An antibody Fv against a Chitinimonas thioredoxin family protein

The target was a thioredoxin family protein from Chitinimonas, possibly a single domain of it.

Target sequence: MTERVLLTLFGREYCGLCQQMREELHLLAPDLNLDVIWFDIDDDDAVEARYTEMVPVLTGLGDEVICFYHLDRYKLEAYLARQSLG

Starting Fv: VH: QVKLVESGGGVVQPGRSLRLSCEASGFTVSSHPMHWVRQAPGKGLEWVAVISSSRGGTYYADSVKGRFTISRDNSKNTVFMQMDSLRAEDTAVYYCHRMKYGLTYTDDYWGQGTLVTVSS VL: DIQMTQSPSTLSASVGDRVTITCRASQFVYNFLAWYQQKPGKAPKLLIYKADILESGVPSRFSGSGSETHFTLTISSLQPDDVATYYCQEYVDDSFTFGQGTKVEIK

Modelled complex:
């Protein structure tokens, strides 16, 4: 059994660009074995301060930024390849 | 069946306050971003404010910032807009709007509107 | 804030004509552009979202195109029921700006 890779998508609920990345990741998750957590940055002041000008932001372990504004499938797959090497 | 019903409009003098309500049925306001949009008589649509389903997500048009406050009472399934320091240019029909964003936030709904007239 | 500019302000055409309305954004809005139809005394009605996706129940004579900063709404064959005012709206981030509207009339 392959363990799913945990990613976090930071965004705002009413942001069209944010919802598009969320939908794209939903479609990719089965094939790339992803578990994507949505986080609305307006729920936490520190997170909002950190990402307010960057949303949507996709992060991996240790808050590593994979991409922002637009889903970058090349960067996502490169991140996933590094995770499989341990 | 989704339904949005605005209320609280009326005639007031400049500098006074009004509170608009948008009561929702057929869905939970805490699960969707909700908007206020206004339209002055004979004029176009103007976006006014949004509240996200999250606790802190409110945004306002520059024309109302500092005077209008959007809020939500989940127990009443109602969105509010407190309008303070009203001006003649705030005269409009005010619509409650549940906006369609795609597959996550499906279907676009508007209320019937409530008229606010600011006149001396 | 993003400015949305529609043209023309008023459009007069005959039944059966092809009608085109344009909307220009002052900044990139990508494809986060909606079109609404509004008849007098009524709330607006969504026609198109994500620039080119037709809302369910909207007649196929309506179509949208464009991306980034330049968008069009087309009515392939104008019908009497299409007499209305049409608005574009961007929803890319947190401003949700409407265009000023285009009134479509039958001449």
């Amino acid at each position: 059994m392959t363990e799913r890779v945990l990613l976090t998508l930071f965004g705002r609920e009413y942001c069209g660009l944010c919802q598009q990345m969320r939908e794209e990741l939903h479609l990719l998750a089965p094939d790339l074995n992803l578990d994507v957590i949505w986080f609305d940055i307006d729920d936490d002041d520190a997170v909002e301060a950190r990402y307010t000008e960057m949303v949507p932001v996709l992060t991996g372990l240790g808050d590593e930024v994979i991409c922002f504004y637009h889903l970058d499938r090349y960067k996502l797959e490169a991140y996933l390849a590094r995770q499989s090497l341990g | 069946q989704v339904k949005l019903v605005e209320s609280g409009g009326g005639v007031v003098q400049p500098g006074r306050s009004l509170r608009l309500s948008c009561e929702a049925s057929g869905f939970t306001v805490s699960s969707h971003p909700m908007h206020w949009v206004r339209q002055a008589p004979g004029k176009g649509l103007e976006w006014v404010a949004v509240i996200s389903s999250s606790r802190g997500g409110t945004y306002y048009a520059d024309s109302v910032k500092g005077r209008f406050t959007i809020s939500r009472d989940n127990s009443k399934n109602t969105v509010f807009m407190q309008m303070d320091s009203l001006r003649a240019e705030d005269t409009a029909v005010y619509y409650c709007h549940r906006m369609k964003y795609g597959l996550t936030y499906t279907d676009d709904y508007w209320g019937q509107g409530t008229l606010v007239t600011v006149s001396s | 804030d993003i400015q949305m500019t529609q043209s023309p302000s008023t459009l007069s055409a005959s039944v059966g004509d092809r009608v085109t309305i344009t909307c220009r954004a002052s900044q990139f809005v990508y494809n986060f552009l909606a079109w609404y139809q509004q008849k007098p005394g009524k709330a607006p009605k969504l026609l198109i979202y994500k620039a080119d996706i037709l809302e369910s129940g909207v007649p196929s004579r309506f179509s949208g195109s464009g991306s980034e900063t330049h968008f069009t709404l087309t009515i392939s064959s104008l019908q009497p029921d299409d007499v209305a005012t049409y608005y574009c709206q961007e929803y890319v981030d947190d401003s949700f700006t409407f265009g000023q509207g285009t009134k479509v009339e039958i001449k």

The site comprised a loop bearing Glu13, Tyr14 and Cys15, the helix from Gly16 to Leu27, an acidic patch of Asp40, Asp42 and Asp43, and the loop residue His70. Below, H: and L: mark the binder's heavy and light chains, and target residues have no prefix. Numbering is sequential along each chain.

All structures and binding outcomes were computed predictions, not measurements. Each step edited the baseline, the best design up to that point.

1. H:P33A replaced a CDR-H1 proline that rested against Glu13 and Tyr14. For this variant, the interface was predicted to bind far worse, and the edit was dropped. No reliable binding pose emerged. The proline ring probably supplied both a packing surface and local rigidity that alanine could not.

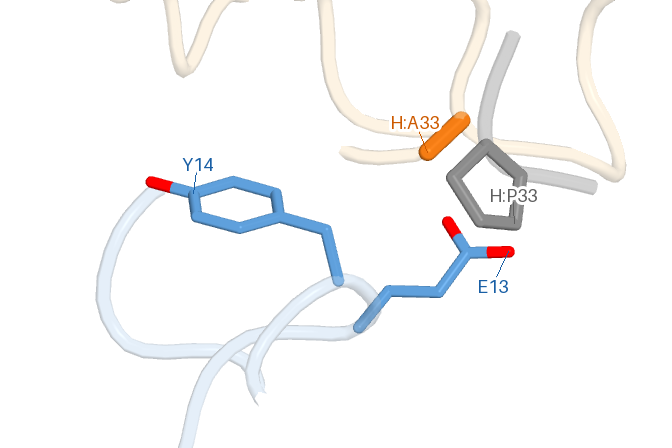
H:P33A beside Glu13 and Tyr14, with the old side chain gray, the new one orange and target residues blue. The close-ups each come from a single predicted structure, whose polar contacts are dashed; the text counts only contacts that most of the models share.

2. H:G102D put an aspartate in CDR-H3, where the glycine had grazed Glu23. Compared with the baseline, the variant showed a large loss of predicted affinity and was discarded. Its placement on the target was uncertain. Repulsion from Glu23 and the loss of glycine's backbone freedom were both plausible causes.

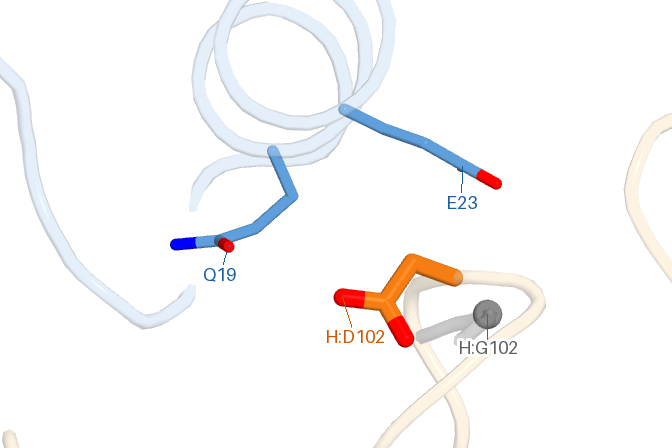
H:G102D with target residues Gln19 and Glu23.

3. H:S52Y exchanged a CDR-H2 serine, packed against Glu13, for tyrosine. In predicted binding, the advantage went to the baseline by a wide margin. The variant had no dependable pose, perhaps because an aromatic ring could not fit where the serine had sat.

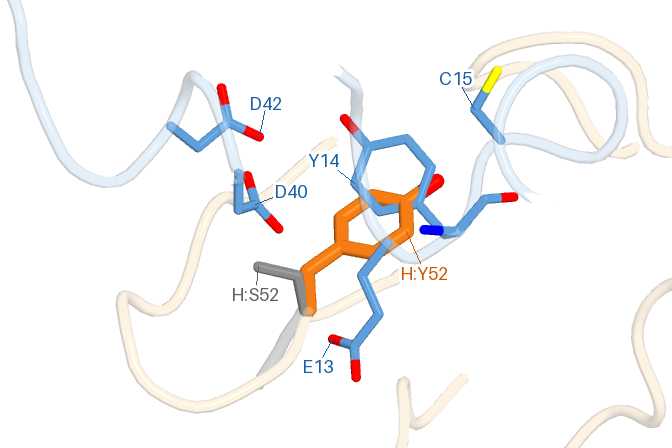
H:S52Y laid onto the earlier design's pose, with Glu13, Tyr14, Cys15, Asp40 and Asp42.

4. H:S52P changed the same serine beside Glu13 to proline. The edit was predicted to render the binder far less potent at binding, and serine stayed. No trustworthy contacts could be read. Although compact, proline lacks the hydroxyl and backbone NH, and its ring may have distorted the loop.

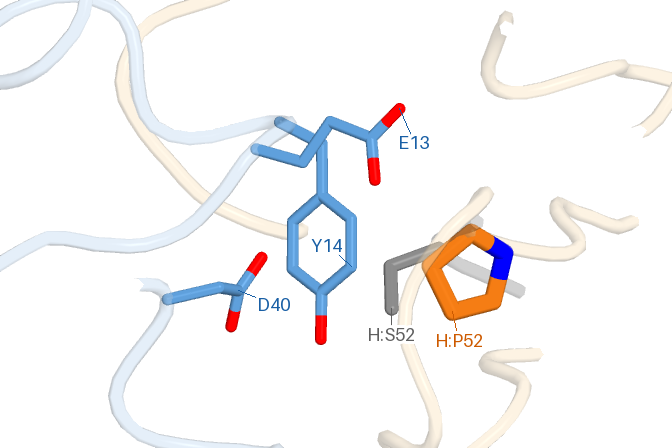
H:S52P near Glu13, Tyr14 and Asp40.

5. H:S53G removed a CDR-H2 side chain that hydrogen-bonded to Glu13, as did the residue's backbone. Introducing it was predicted to leave binding about the same, so the baseline stood. The backbone bond survived, H:Ser54 and H:Arg55 gained hydrogen bonds to Asp43, and H:Arg55 formed a salt bridge with Asp45. Either the hydroxyl mattered little or these gains offset its loss.

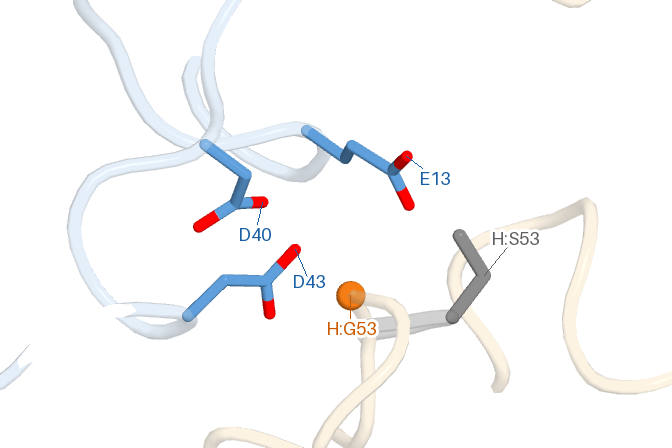
H:S53G with Glu13, Asp40 and Asp43.

6. H:Y105Q replaced a CDR-H3 tyrosine that hydrogen-bonded to Glu13 and lay against Glu13 and Gln19. In silico, affinity declined steeply relative to the baseline, and the edit was rejected. The complex could not be modelled with confidence. Glutamine can donate hydrogen bonds, but it probably lacked the ring's reach and flat surface.

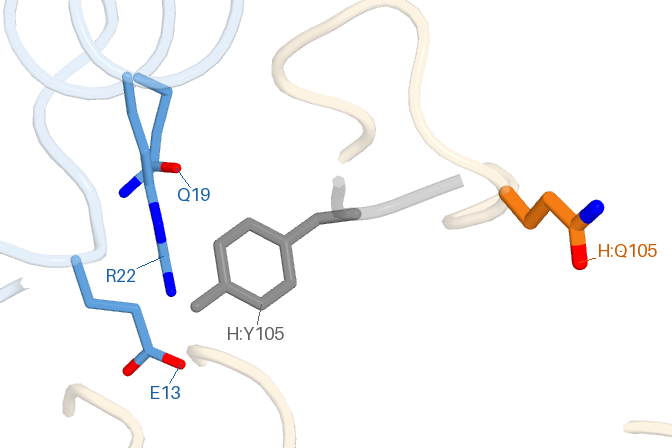
H:Y105Q superposed on the earlier design's pose, with Glu13, Gln19 and Arg22.

7. H:S52H substituted histidine for the serine that sat against Glu13. For this variant, the interface was predicted to bind worse, and serine was retained. The pose was again unreliable. Together with tyrosine and proline, this suggested a tight position suited to a small residue without a ring.

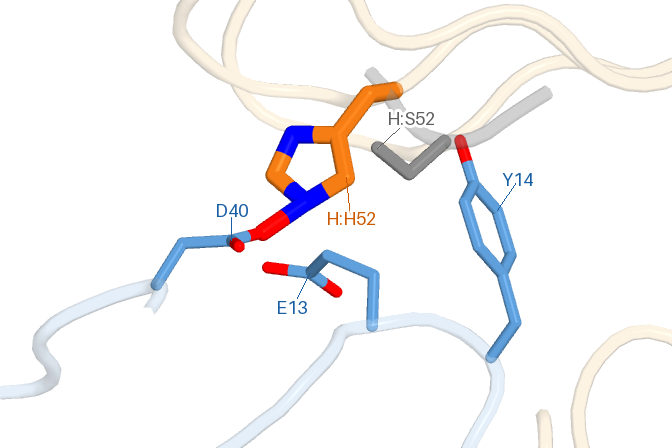
H:S52H beside Glu13, Tyr14 and Asp40.

8. H:S54N enlarged the CDR-H2 serine that contacted Asp40. Against the baseline, the binder carrying it showed a large loss of computed affinity and was set aside. With no credible pose, the cause remained open, though the amide may have crowded the acidic patch.

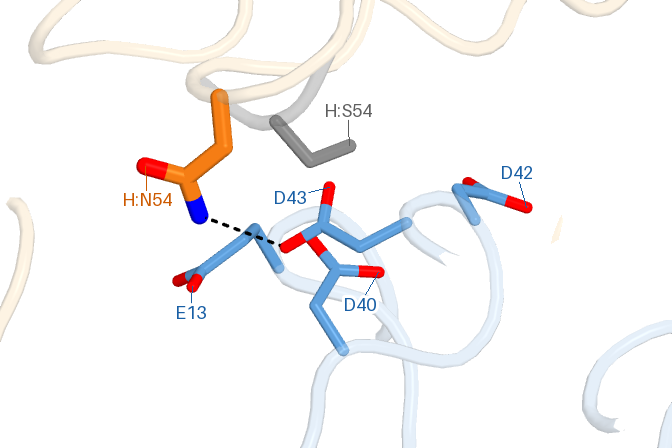
H:S54N with Glu13, Asp40, Asp42 and Asp43.

9. H:Y105I put isoleucine in place of the tyrosine spanning Glu13 and Gln19. The predicted advantage lay heavily with the baseline, which was kept. The variant could not be placed reliably. Since neither a polar nor an aliphatic substitute served, the position seemed to need tyrosine's ring and hydroxyl together.

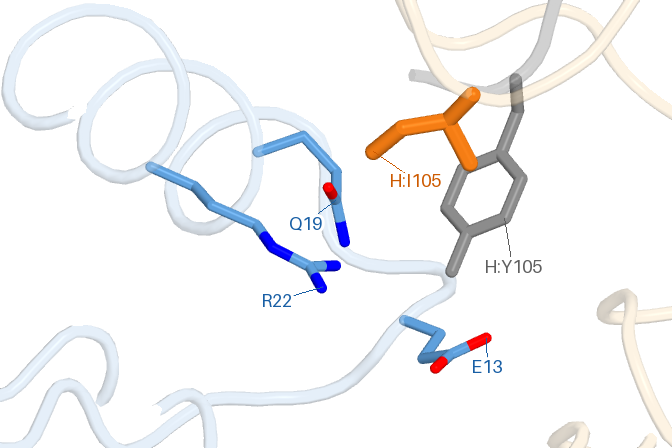
H:Y105I near Glu13, Gln19 and Arg22.

10. H:Y59I replaced a CDR-H2 tyrosine that only brushed Tyr14. The edit was predicted to make the binder more potent at binding, and the variant became the baseline. H:Ile59 packed against Tyr14, and H:Tyr101 gained contact with Gln19. Removing the bulky ring may have let the heavy chain settle better around the target loop.

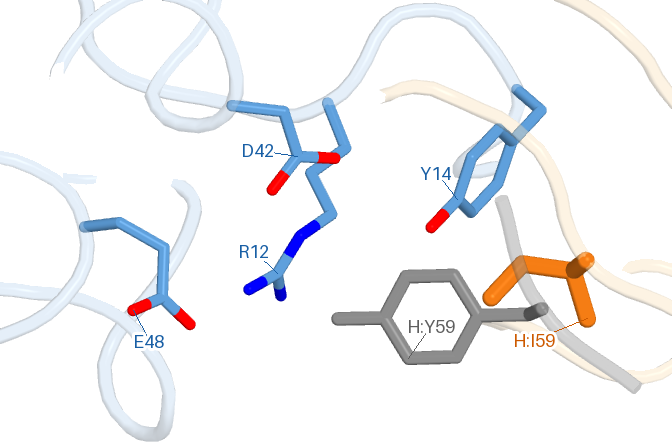
H:Y59I with Arg12, Tyr14, Asp42 and Glu48.

11. L:D93V swapped valine for a CDR-L3 aspartate in marginal contact with Tyr14, Cys15 and Gly16. Introducing it left modelled binding essentially intact, and it was not adopted. Valine merely skimmed Tyr14 and Cys15, so neither side chain appeared to contribute much.

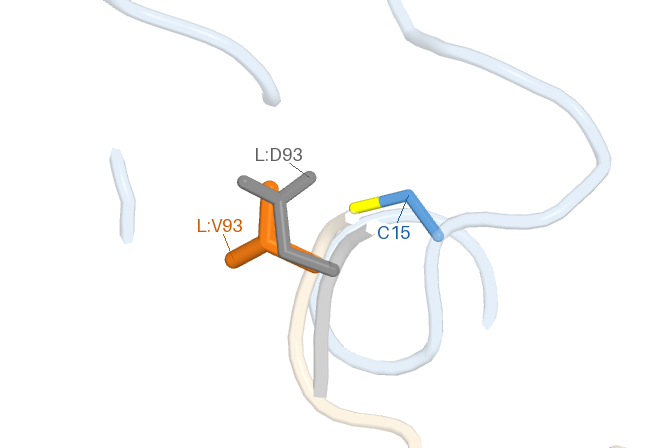
L:D93V beside target residue Cys15.

12. L:F32S replaced a CDR-L1 phenylalanine that lay against Gly16, Leu17 and Gln20. In silico, affinity improved over the baseline, and the edit was carried forward. Serine only grazed Gly16 and Leu17, while L:Tyr91 gained packing against Gly16 and H:Ser54 lost its contact with Asp40. The smaller residue may have allowed CDR-L3 closer to the start of the helix.

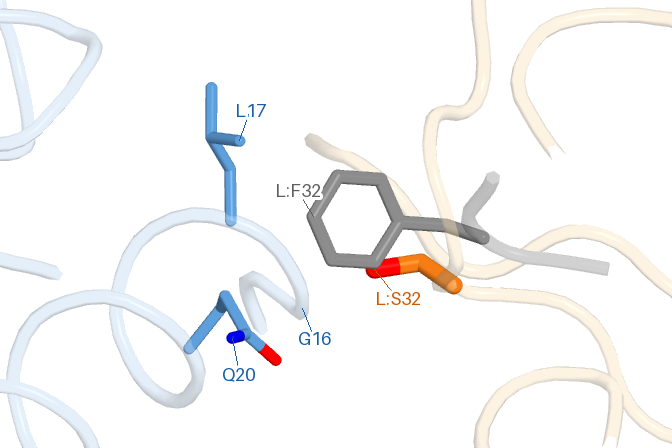
L:F32S with Gly16, Leu17 and Gln20.

13. H:I59Q changed the isoleucine from step 10, packed against Tyr14, to glutamine. For this variant, the interface was predicted to bind better, making it the new baseline. Glutamine scarcely reached Tyr14, H:Ser52 lost packing against that residue, and H:Ser54 regained Asp40. Direct contact with Tyr14 therefore did not explain the order of glutamine over isoleucine over tyrosine. A flexible polar side chain may simply have fitted this margin more easily.

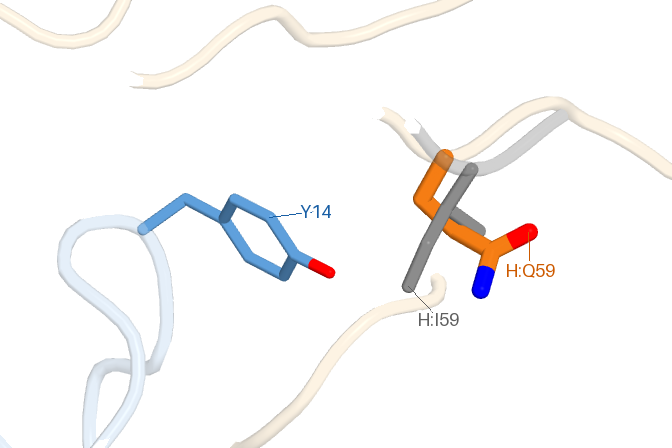
H:I59Q beside target residue Tyr14.

14. H:G57K placed lysine at a CDR-H2 glycine that lightly touched Tyr14 and Asp42. Compared with the baseline, the variant showed a large loss of predicted affinity and was dropped. Lysine packed against Asp42 without forming a salt bridge. H:Arg55 traded its backbone hydrogen bond to Asp43 for packing, and H:Ser54 lost Asp40, although H:Ser52 gained packing on Tyr14 and L:Val92 on Leu17. The loop's shape probably depended on glycine, outweighing any benefit of complementary charge.

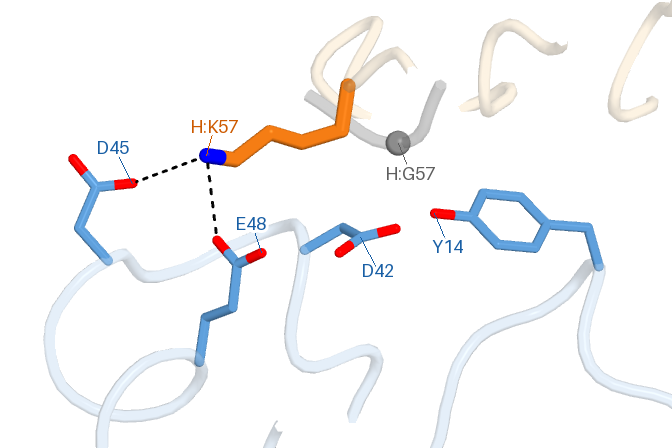
H:G57K with Tyr14, Asp42, Asp45 and Glu48.

15. H:L103Y replaced the CDR-H3 leucine resting on Glu23. In predicted binding, variant and baseline roughly tied, and leucine stayed. Tyrosine rested on the same glutamate, suggesting room for a larger side chain but little to gain from it.

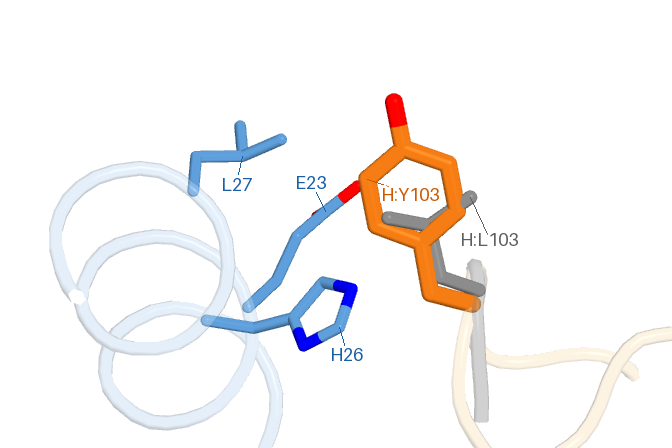
H:L103Y near Glu23, His26 and Leu27.

16. L:K50E reversed the charge of a CDR-L2 lysine that formed a salt bridge with Glu23. The edit was predicted to make the binder less potent at binding and was not kept. The new carboxylate lay close to Glu23, so repulsion likely replaced attraction. Elsewhere, H:Ser52 shifted from Glu13 to Tyr14, and H:Arg55 gained packing against Asp43.

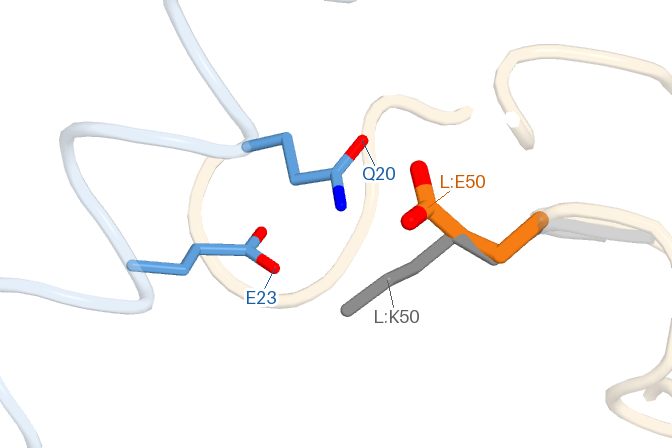
L:K50E with Gln20 and Glu23.

17. L:S32T added a methyl group to the serine that grazed Gly16 and Leu17. Introducing it left expected binding about unchanged, and serine remained. Threonine packed against Gly16, H:Gly56 gained a backbone hydrogen bond with Asp42, and L:Val92 packed against Leu17. These additions brought no clear benefit, so being small seemed to matter more here than making contact.

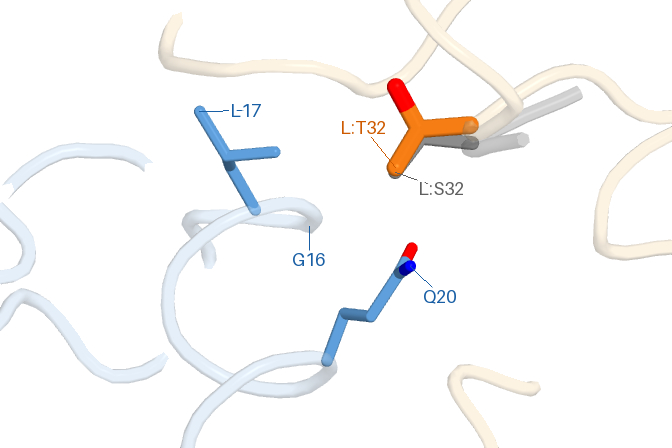
L:S32T beside Gly16, Leu17 and Gln20.

The best design overall came from step 13 and differed from the start by H:Y59Q and L:F32S. It was predicted to bind far better than the starting Fv, with a confidently modelled interface.

Final Fv: VH: QVKLVESGGGVVQPGRSLRLSCEASGFTVSSHPMHWVRQAPGKGLEWVAVISSSRGGTQYADSVKGRFTISRDNSKNTVFMQMDSLRAEDTAVYYCHRMKYGLTYTDDYWGQGTLVTVSS VL: DIQMTQSPSTLSASVGDRVTITCRASQFVYNSLAWYQQKPGKAPKLLIYKADILESGVPSRFSGSGSETHFTLTISSLQPDDVATYYCQEYVDDSFTFGQGTKVEIK

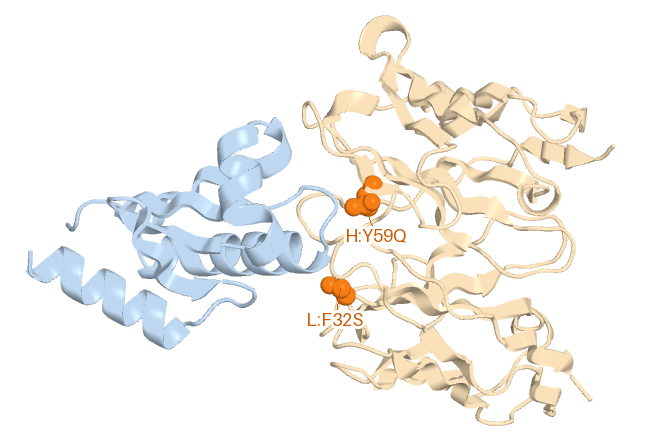
The whole final complex, with the target pale blue, the binder pale orange and the side chains of H:Y59Q and L:F32S as orange spheres.

Taken together, the predictions favored a binder that closely enclosed Glu13 and Tyr14. This called for a rigid ring at H:Pro33, a small side chain at H:Ser52 and an aromatic hydrogen-bond donor at H:Tyr105. H:Val50, H:Tyr101 and L:Phe96 also surrounded Tyr14, and the backbones of L:Tyr91 and L:Val92 held the start of the helix, though none of these was edited. Near Glu23, the predictions favored the positive charge of L:Lys50. The gains came from replacing aromatic residues, with flexible, polar H:Gln59 near Tyr14 and small L:Ser32 facing the helix, where threonine served about as well.

The predictions disfavored acidic residues near Glu23, larger side chains at H:Ser52 and H:Ser54, and the charged replacements tried for H:Gly57 and H:Gly102. H:Ser53, H:Leu103 and L:Asp93 each tolerated the one substitute tested. On this target, added contacts alone were a poor guide, and modelled binding seemed to depend more on a close, uncrowded fit.